Target, NifZ from Rhodospirillales (possibly one domain of it): MRRETVNELAGPPVFRPGQKVVARYRVKNDGTFPGRDIGDVLVLKGDLGYVRDVGTFLQQFYVYAVEWVDRGVVVGMRGKELLRPEETAAAPGGRP
Binder, the starting parent sequence: SYEEVVKRMIKRVKENAEVAPAETAKILKKIIKYLEKILKALEEGKIDELPKVKEEMEKEYKKKDLGMGIILILSIVFDFILKVISQ

In silico complex, binder last:
């Protein structure tokens, strides 16, 4: 008996519809966002977005439909690509 | 109505396919074919055929290296199918 990689769906989604989130990484169009060239920047690190919906893909992982405020686009995101706003607000020097 | 929802999905995916790179457009066109199967089943009152269409789509996209744009579209379509089946 072998235990495989921990399944993301073993617990509830980290982010919920309506929740404010921040982009952890830059996201470029890999060719699957219509109307934009491959390599176009869709999201910048630090961008502010709102989760519009949470779904799953083939019972493998959560997919977050995030509306990125300043970009005017909705981009599908994985939970690992998102941060809570408070995770980015720390001042230098380690204040709470 | 469910038929109108699917018709809007088809329209939107067709518009996306018209401006997508060739490889992505190919994938989007196949998704349109599945949506057309769903629409036909709904128009004919054959809700009991939707689980089979869902299974066919799952087999098609299982373990494929898909971009997140396609993954988002598919997650929306699957959610719709499940909603209809549960009614």
């Amino acid at each position: 008996m072998r235990r495989e990689t921990v399944n993301e769906l073993a617990g509830p989604p980290v982010f919920r519809p309506g929740q404010k989130v921040v982009a952890r990484y830059r996201v470029k169009n890999d060719g699957t966002f219509p109307g934009r060239d491959i390599g176009d920047v869709l999201v910048l690190k630090g961008d502010l977005g709102y989760v519009r919906d949470v779904g799953t893909f083939l019972q493998q992982f959560y997919v977050y439909a995030v509306e990125w405020v300043d970009r005017g686009v909705v981009v599908g995101m994985r939970g690992k690509e998102l941060l809570r706003p408070e995770e980015t607000a720390a001042a230098p020097g380690g204040r709470p | 109505s469910y038929e109108e929802v699917v018709k809007r999905m088809i329209k939107r995916v067709k518009e996306n396919a018209e401006v997508a790179p060739a490889e992505t457009a190919k994938i989007l066109k196949k998704i349109i074919k599945y949506l057309e199967k769903i629409l036909k089943a709904l128009e004919e009152g054959k809700i009991d055929e939707l689980p089979k269409v869902k299974e066919e789509m799952e087999k098609e996209y299982k373990k494929k290296d898909l971009g997140m744009g396609i993954i988002l579209i598919l997650s929306i379509v699957f959610d719709f199918i499940l909603k209809v089946i549960s009614q």

The target is the nitrogen fixation protein NifZ, and the binder is an 87-residue helical minibinder. Every structure here is computed, and so is every verdict on binding, which rests on a modelled estimate of the interface and not on a measurement.

The site on the target has two parts. One is a greasy patch on its strands, where Phe57, Phe61, Val63, Ala65, Val75 and Met77 offer nonpolar surface beside Gly55 and Thr56. The other is a loop, Asp30 to Pro34, rich in backbone that can hydrogen bond. The binder's helix 4 covers most of the patch: its Ile71 and Leu74 sit against target Phe57, Leu72 against Ala65 and Gly76, and Phe78 against Leu58. Binder Leu66, in the loop before that helix, also meets Phe57. Near the target's loop, binder Asn16 rests on Pro34, the side chain of Thr24 hydrogen bonds to the backbone of Gly31, and Gly69 bonds through its own backbone to Thr32.

Each variant below changes the parent sequence, meaning the best design so far.

### Variant 1: Tyr61→Phe, Asp79→Asn

The short version for Tyr61→Phe with Asp79→Asn: likely much worse binding. The parent sequence stays. Tyr61, on helix 3, lightly touches target Phe57 and Leu58, while Asp79, on helix 4, has no steady contact. The variant gives no reliable placement on the target, so its contacts cannot be read. Phe61 lacks tyrosine's hydroxyl, which may matter, but the pair cannot be separated here.

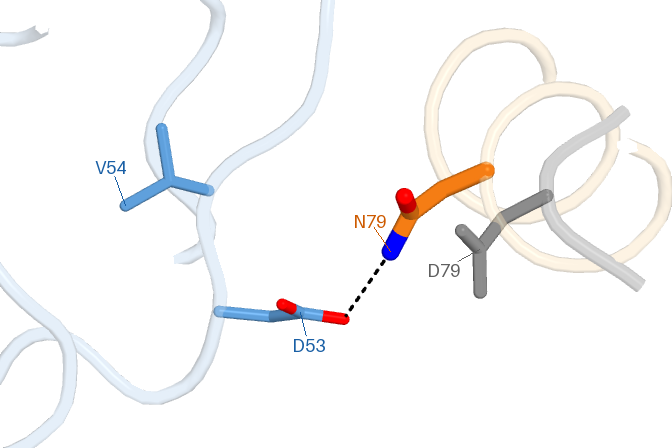
Asp79→Asn in close-up, with the old side chain gray, the new one orange and target residues Asp53 and Val54 blue. Here and below, any dashes link polar atoms that lie close in one sampled model; only those that persist from model to model count as bonds in the text.

### Variant 2: Asn16→Pro, Thr24→Ser, Ser75→Asp

Scoring of this trio against the target places it far below the parent sequence, which is kept; that is a prediction, like the rest. Asn16 rests on Pro34, Thr24 bonds to the backbone of Gly31, and Ser75 lightly touches Thr56 and Val63. No dependable pose replaces these contacts. One plausible problem is the charge that Asp75 brings toward nonpolar Val63, though any of the three could be responsible.

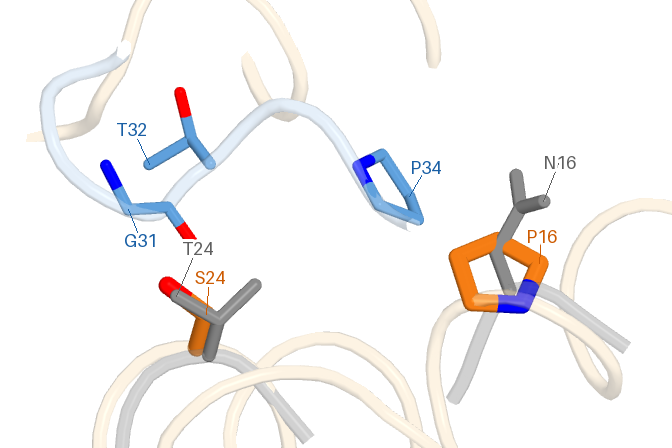
Asn16→Pro and Thr24→Ser, laid onto the parent's pose, near target Gly31, Thr32 and Pro34.

### Variant 3: Leu66→Phe, Leu72→Ile

Here is the call for Leu66→Phe with Leu72→Ile: predicted binding is sharply down, and the parent sequence stands. Leu66 sits on target Phe57, and Leu72 on Ala65 and Gly76. Both replacements remain nonpolar, so polarity cannot explain the result. The altered shapes may fit poorly, but without a trustworthy pose the contacts do not show it.

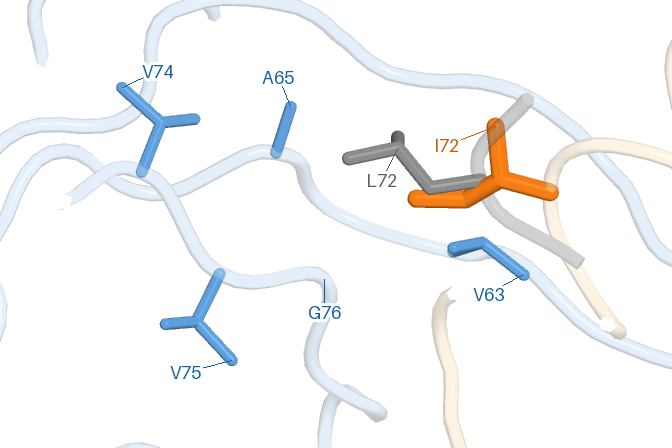
Leu72→Ile beside target Val63, Ala65, Val74, Val75 and Gly76.

### Variant 4: Gly67→Ala, Phe78→Tyr

With Gly67→Ala and Phe78→Tyr installed, the design is expected to prove a far inferior binder, so neither is carried forward. Gly67 lies in the loop before helix 4, brushing target Asp30 and Thr32; Phe78 covers Leu58. The added methyl at 67 may crowd a tight spot, but the pose is too uncertain to confirm it, and the pair leaves the blame unassigned.

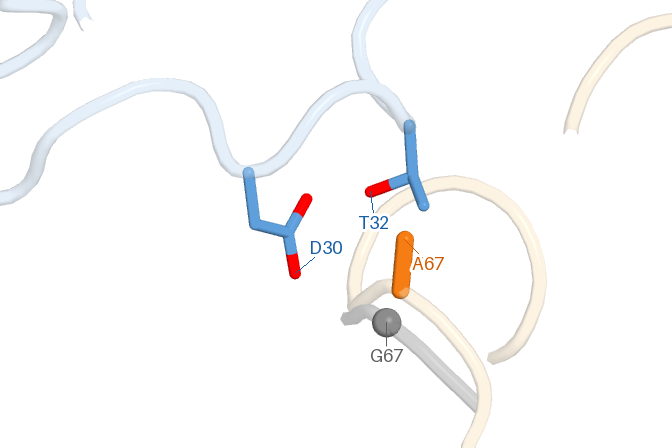
Gly67→Ala, laid onto the parent's pose, near target Asp30 and Thr32.

### Variant 5: Leu72→Phe, Phe78→Tyr

The short version for Leu72→Phe with Phe78→Tyr: likely better binding. Both replacements are carried forward into a new parent sequence. Phe72 keeps Ala65 and Gly76 and adds Val75; Tyr78 keeps Leu58 and adds Gln59. Asn16 now hydrogen bonds to the backbone of Thr32, while Thr24 loses its bond to Gly31 and Val19 its contacts with Pro34 and Gly35. The larger aromatic at 72 probably covers more of the nonpolar patch, though the two replacements came together.

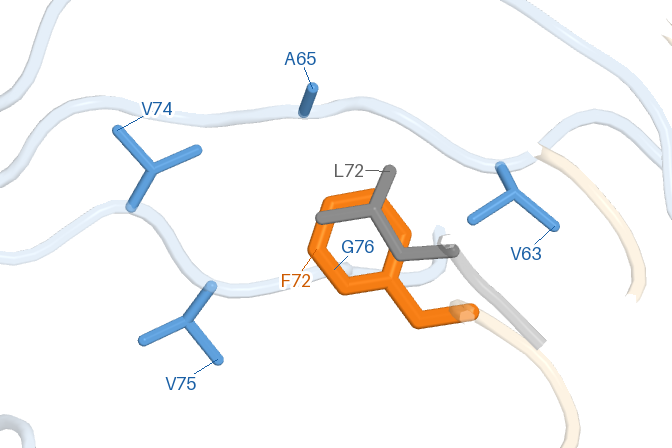
Leu72→Phe beside target Val63, Ala65, Val74, Val75 and Gly76.

### Variant 6: Phe72→Trp

Scoring of Phe72→Trp against the target places it below the parent sequence, by prediction, and Phe72 is retained. Trp72 actually touches more of the target, adding Val63 and Val74 to Ala65, Val75 and Gly76, and Asp79 gains a hydrogen bond to Thr56. Asn16, however, loses Pro34. The bulkier ring may shift the binder enough to cost contacts elsewhere.

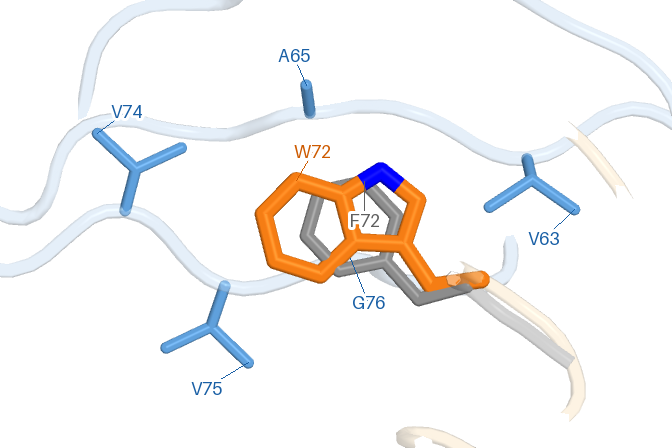
Phe72→Trp beside target Val63, Ala65, Val74, Val75 and Gly76.

### Variant 7: Leu66→Lys, Leu82→Phe

Here is the call for Leu66→Lys with Leu82→Phe: modelled binding is far down, and the parent sequence is unchanged. Leu66 sits on target Phe57, whereas Leu82, further along helix 4, only grazes Gln59. No reliable pose emerges. A charged lysine is a poor match for a nonpolar phenylalanine, which makes position 66 the likelier culprit, not a proven one.

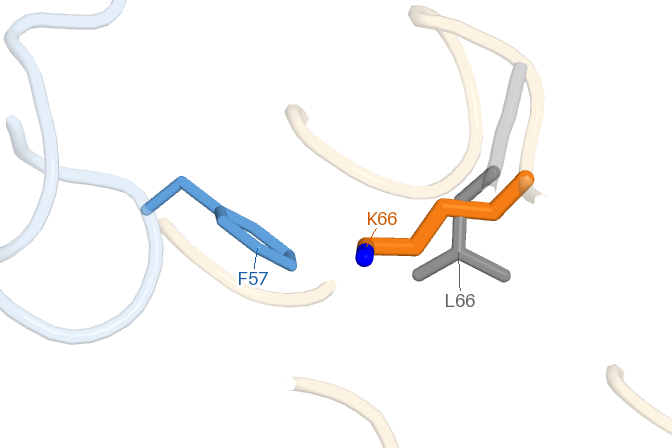
Leu66→Lys, laid onto the parent's pose, near target Phe57.

### Variant 8: Glu58→Gln, Tyr61→Phe, Phe72→Leu

With Glu58→Gln, Tyr61→Phe and Phe72→Leu installed, the design is predicted to prove a far inferior binder, and the parent sequence remains. Binder Glu58 and Tyr61 make light contacts around target Leu58 and Phe57, while Phe72 covers Ala65, Val75 and Gly76. Leu72 restores the starting residue and gives up aromatic surface. That may contribute, but the pose is unreliable and three changes are entangled.

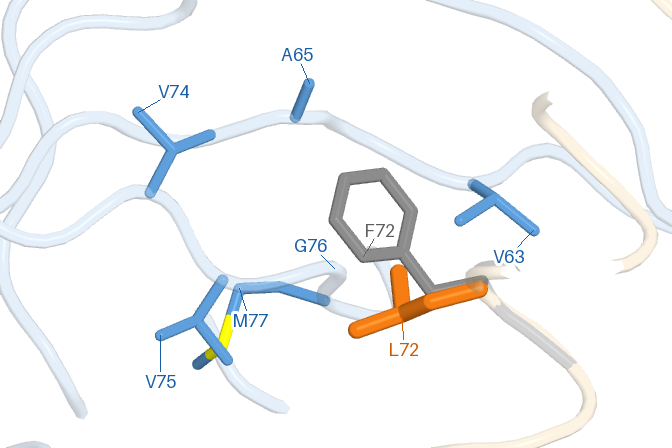
Phe72→Leu, laid onto the parent's pose, near target Val63, Ala65, Val74, Val75, Gly76 and Met77.

### Variant 9: Asp79→Asn

The short version for Asp79→Asn: likely much better binding. Asn79 joins the parent sequence. Asp79 had no steady contact; Asn79 packs against Gly55 and hydrogen bonds to Thr56, including its backbone. Tyr61 also settles on Phe57, while Tyr78 lets go of Gln59. Asparagine is neutral yet still polar, which probably suits this strand edge better than a negative charge. This replacement also appeared in variant 1, so its failure there may owe more to Phe61 or to the earlier background.

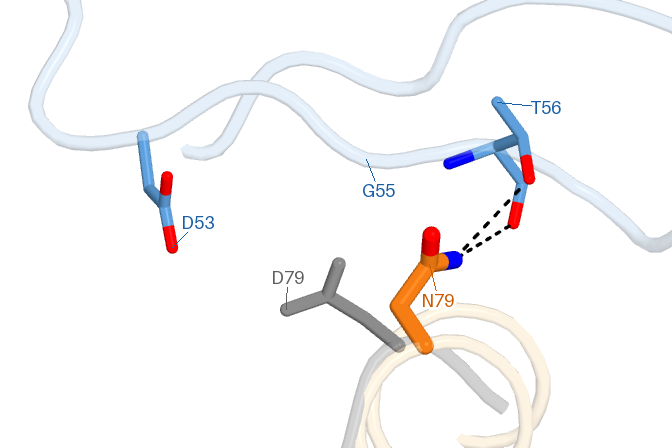
Asp79→Asn beside target Asp53, Gly55 and Thr56.

### Variant 10: Thr24→Ile, Tyr61→Phe

Scoring of Thr24→Ile with Tyr61→Phe places the pair far below the parent sequence, again a computed result, and neither is kept. Ile24 still only skims the Asp30–Thr32 loop. Phe61 touches Phe57 more weakly than Tyr61 did. Lys62 loses its backbone hydrogen bond to Gln60, and Asn79 its bond to the backbone of Thr56; Glu58 gains Leu58. The lost polar contacts fit the decline, but cannot be traced to one replacement.

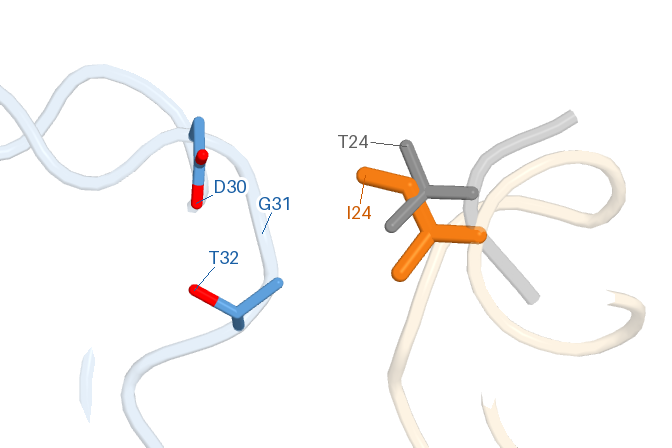
Thr24→Ile near target Asp30, Gly31 and Thr32.

### Variant 11: Ala20→Tyr

Here is the call for Ala20→Tyr: binding is down, as predicted, and Ala20 stays. Ala20, in the loop after helix 1, barely meets Gly31. Tyr20 reaches Gly31, Thr32, Phe33 and Pro34 and hydrogen bonds to the backbone of Thr32 and Phe33. In exchange, Pro21 leaves Ile38, and the backbone bond from Gly69 moves from Asp30 to Thr32. The bulky side chain may disturb neighbors that already fit.

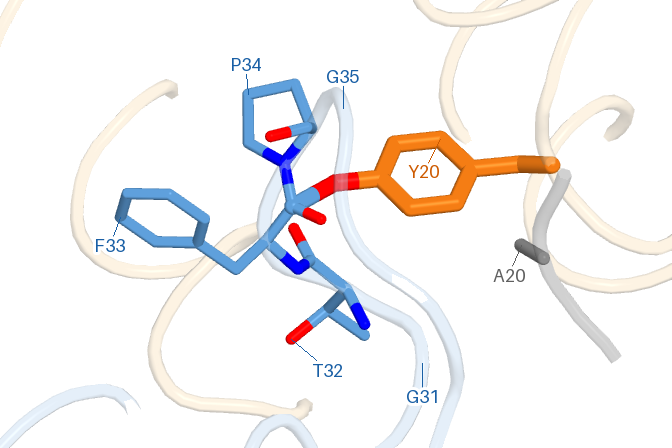
Ala20→Tyr beside target Gly31, Thr32, Phe33, Pro34 and Gly35.

### Variant 12: Pro21→Asn, Leu66→Val, Met68→Glu

With Pro21→Asn, Leu66→Val and Met68→Glu installed, the design is expected to prove a far inferior binder; the parent sequence holds. Pro21 sits on Ile38, Leu66 on Phe57, and Met68 on Met77 and Arg78. All three replacements shrink or polarize nonpolar contacts, which plausibly weakens the interface, but no dependable pose shows which matters most.

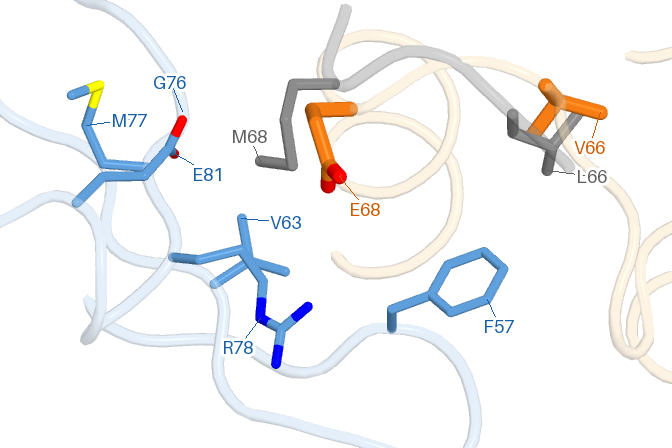
Leu66→Val and Met68→Glu, laid onto the parent's pose, near target Phe57, Val63, Gly76, Met77, Arg78 and Glu81.

### Variant 13: Ser75→Thr

The short version for Ser75→Thr: likely worse binding. Ser75 is kept for now. On helix 4, Ser75 rests on Val63; Thr75 adds Gly55 and Thr56. Meanwhile Tyr61 loses its packing on Phe57. That loss may offset the local gain, though the contacts do not settle the matter.

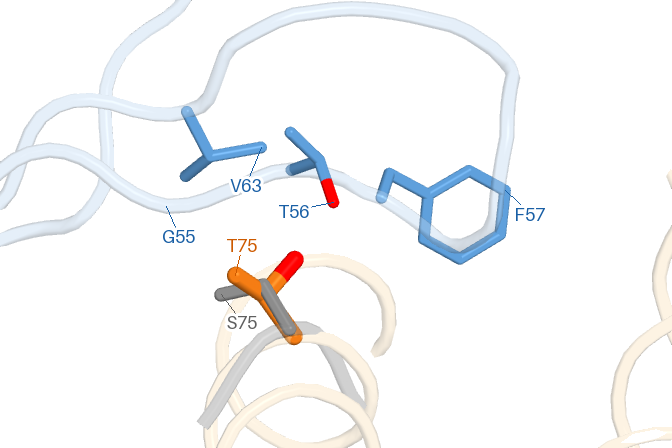
Ser75→Thr beside target Gly55, Thr56, Phe57 and Val63.

### Variant 14: Tyr61→Met

Scoring of Tyr61→Met against the target places it far below the parent sequence, in prediction, so Tyr61 remains. Met61 still covers Phe57 and adds Leu58, Met68 gains Val63, and Ser75 bonds to the backbone of Thr56. But Leu66 leaves Phe57, and Lys62 loses its backbone bond to Gln60. Methionine lacks both the aromatic ring and the hydroxyl, and one or both may be needed.

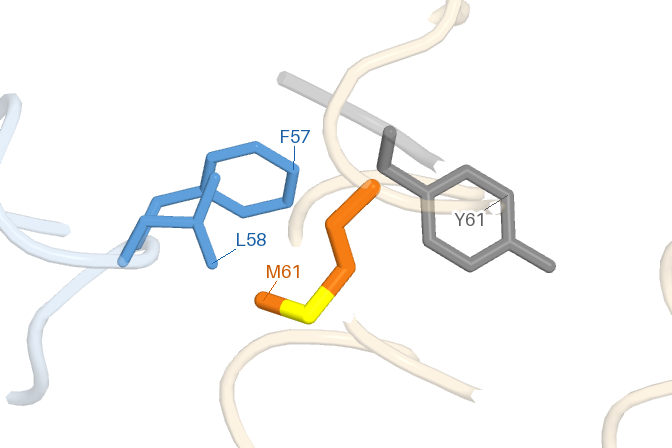
Tyr61→Met beside target Phe57 and Leu58.

### Variant 15: Asn16→Ile, Leu74→Ile, Ser75→Thr

Here is the call for Asn16→Ile, Leu74→Ile and Ser75→Thr: predicted binding is up, and all three enter the parent sequence. Ile16 gives up a hydrogen bond to the backbone of Thr32 but packs on Thr32 and Pro34. Ile74 keeps Phe57, and Thr75 again covers Gly55, Thr56 and Val63. Tyr61 loses its packing on Phe57, and Asn79 one of its bonds to Thr56. Since Ser75→Thr alone fared worse, the gain probably depends on its companions; nonpolar Ile16 against Pro34 is one candidate.

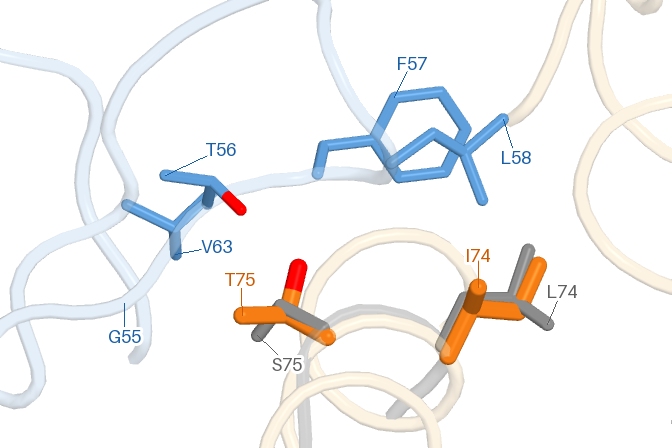
Leu74→Ile and Ser75→Thr beside target Gly55, Thr56, Phe57, Leu58 and Val63.

### Variant 16: Ile16→Thr, Ala20→Met, Lys54→Ile

With Ile16→Thr, Ala20→Met and Lys54→Ile installed, the design is predicted to prove an inferior binder, and the parent sequence is retained. Thr16 keeps Thr32 but loses Pro34. Met20 gains Gly31, and Ile54 drops Lys54's faint touch on Gln59. Elsewhere, Glu58 bonds to Gln59 and Ile73 reaches Thr32. The smaller, more polar Thr16 may explain part of the drop, but the three are not separated.

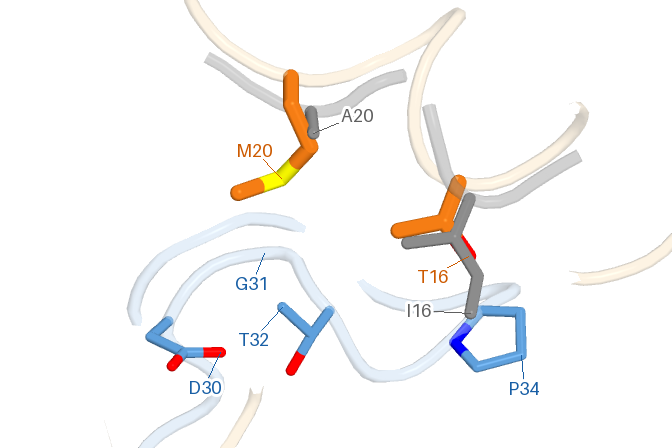
Ile16→Thr and Ala20→Met near target Asp30, Gly31, Thr32 and Pro34.

### The best design

The best design is the parent sequence established by variant 15, predicted to bind far better than the start: SYEEVVKRMIKRVKEIAEVAPAETAKILKKIIKYLEKILKALEEGKIDELPKVKEEMEKEYKKKDLGMGIIFIITIVYNFILKVISQ

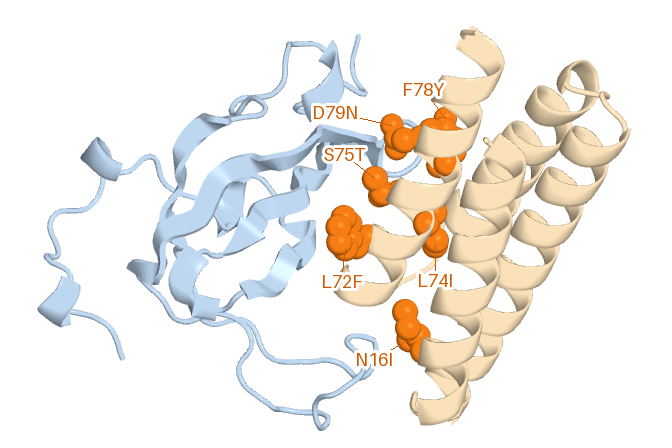
The whole final complex, target pale blue and binder pale orange, with side chains that differ from the start as orange spheres.

### What this target wants from a binder

The predictions favor a nonpolar helix 4 laid over the target's strand patch. Position 72 wants a phenylalanine against Ala65, Val75 and Gly76: tryptophan alone does worse, and isoleucine and leucine fail in combinations. Position 66 appears to want leucine on Phe57, since phenylalanine, lysine and valine all appear in much weaker variants, though never alone. Met68 is best left nonpolar, with the same caution. Ile70 and Ile71 contribute contacts but go untested.

At the strand edge, position 79 wants a neutral, hydrogen-bonding asparagine, the clearest single gain. Position 75 accepts threonine only alongside other changes, and aspartate there looks risky. Tyrosine works at 78 with Phe72. Tyr61 is worth preserving: methionine alone is much worse, and phenylalanine appears only in failures, even though the final pose shows no firm packing from Tyr61.

By the target's loop, position 16 favors isoleucine against Thr32 and Pro34, while position 20 is better small. Thr24, Pro21 and Gly67 are safest unchanged, on evidence from combined replacements only. Above all, avoid charge against the greasy patch, and do not assume that more contacts mean better predicted binding.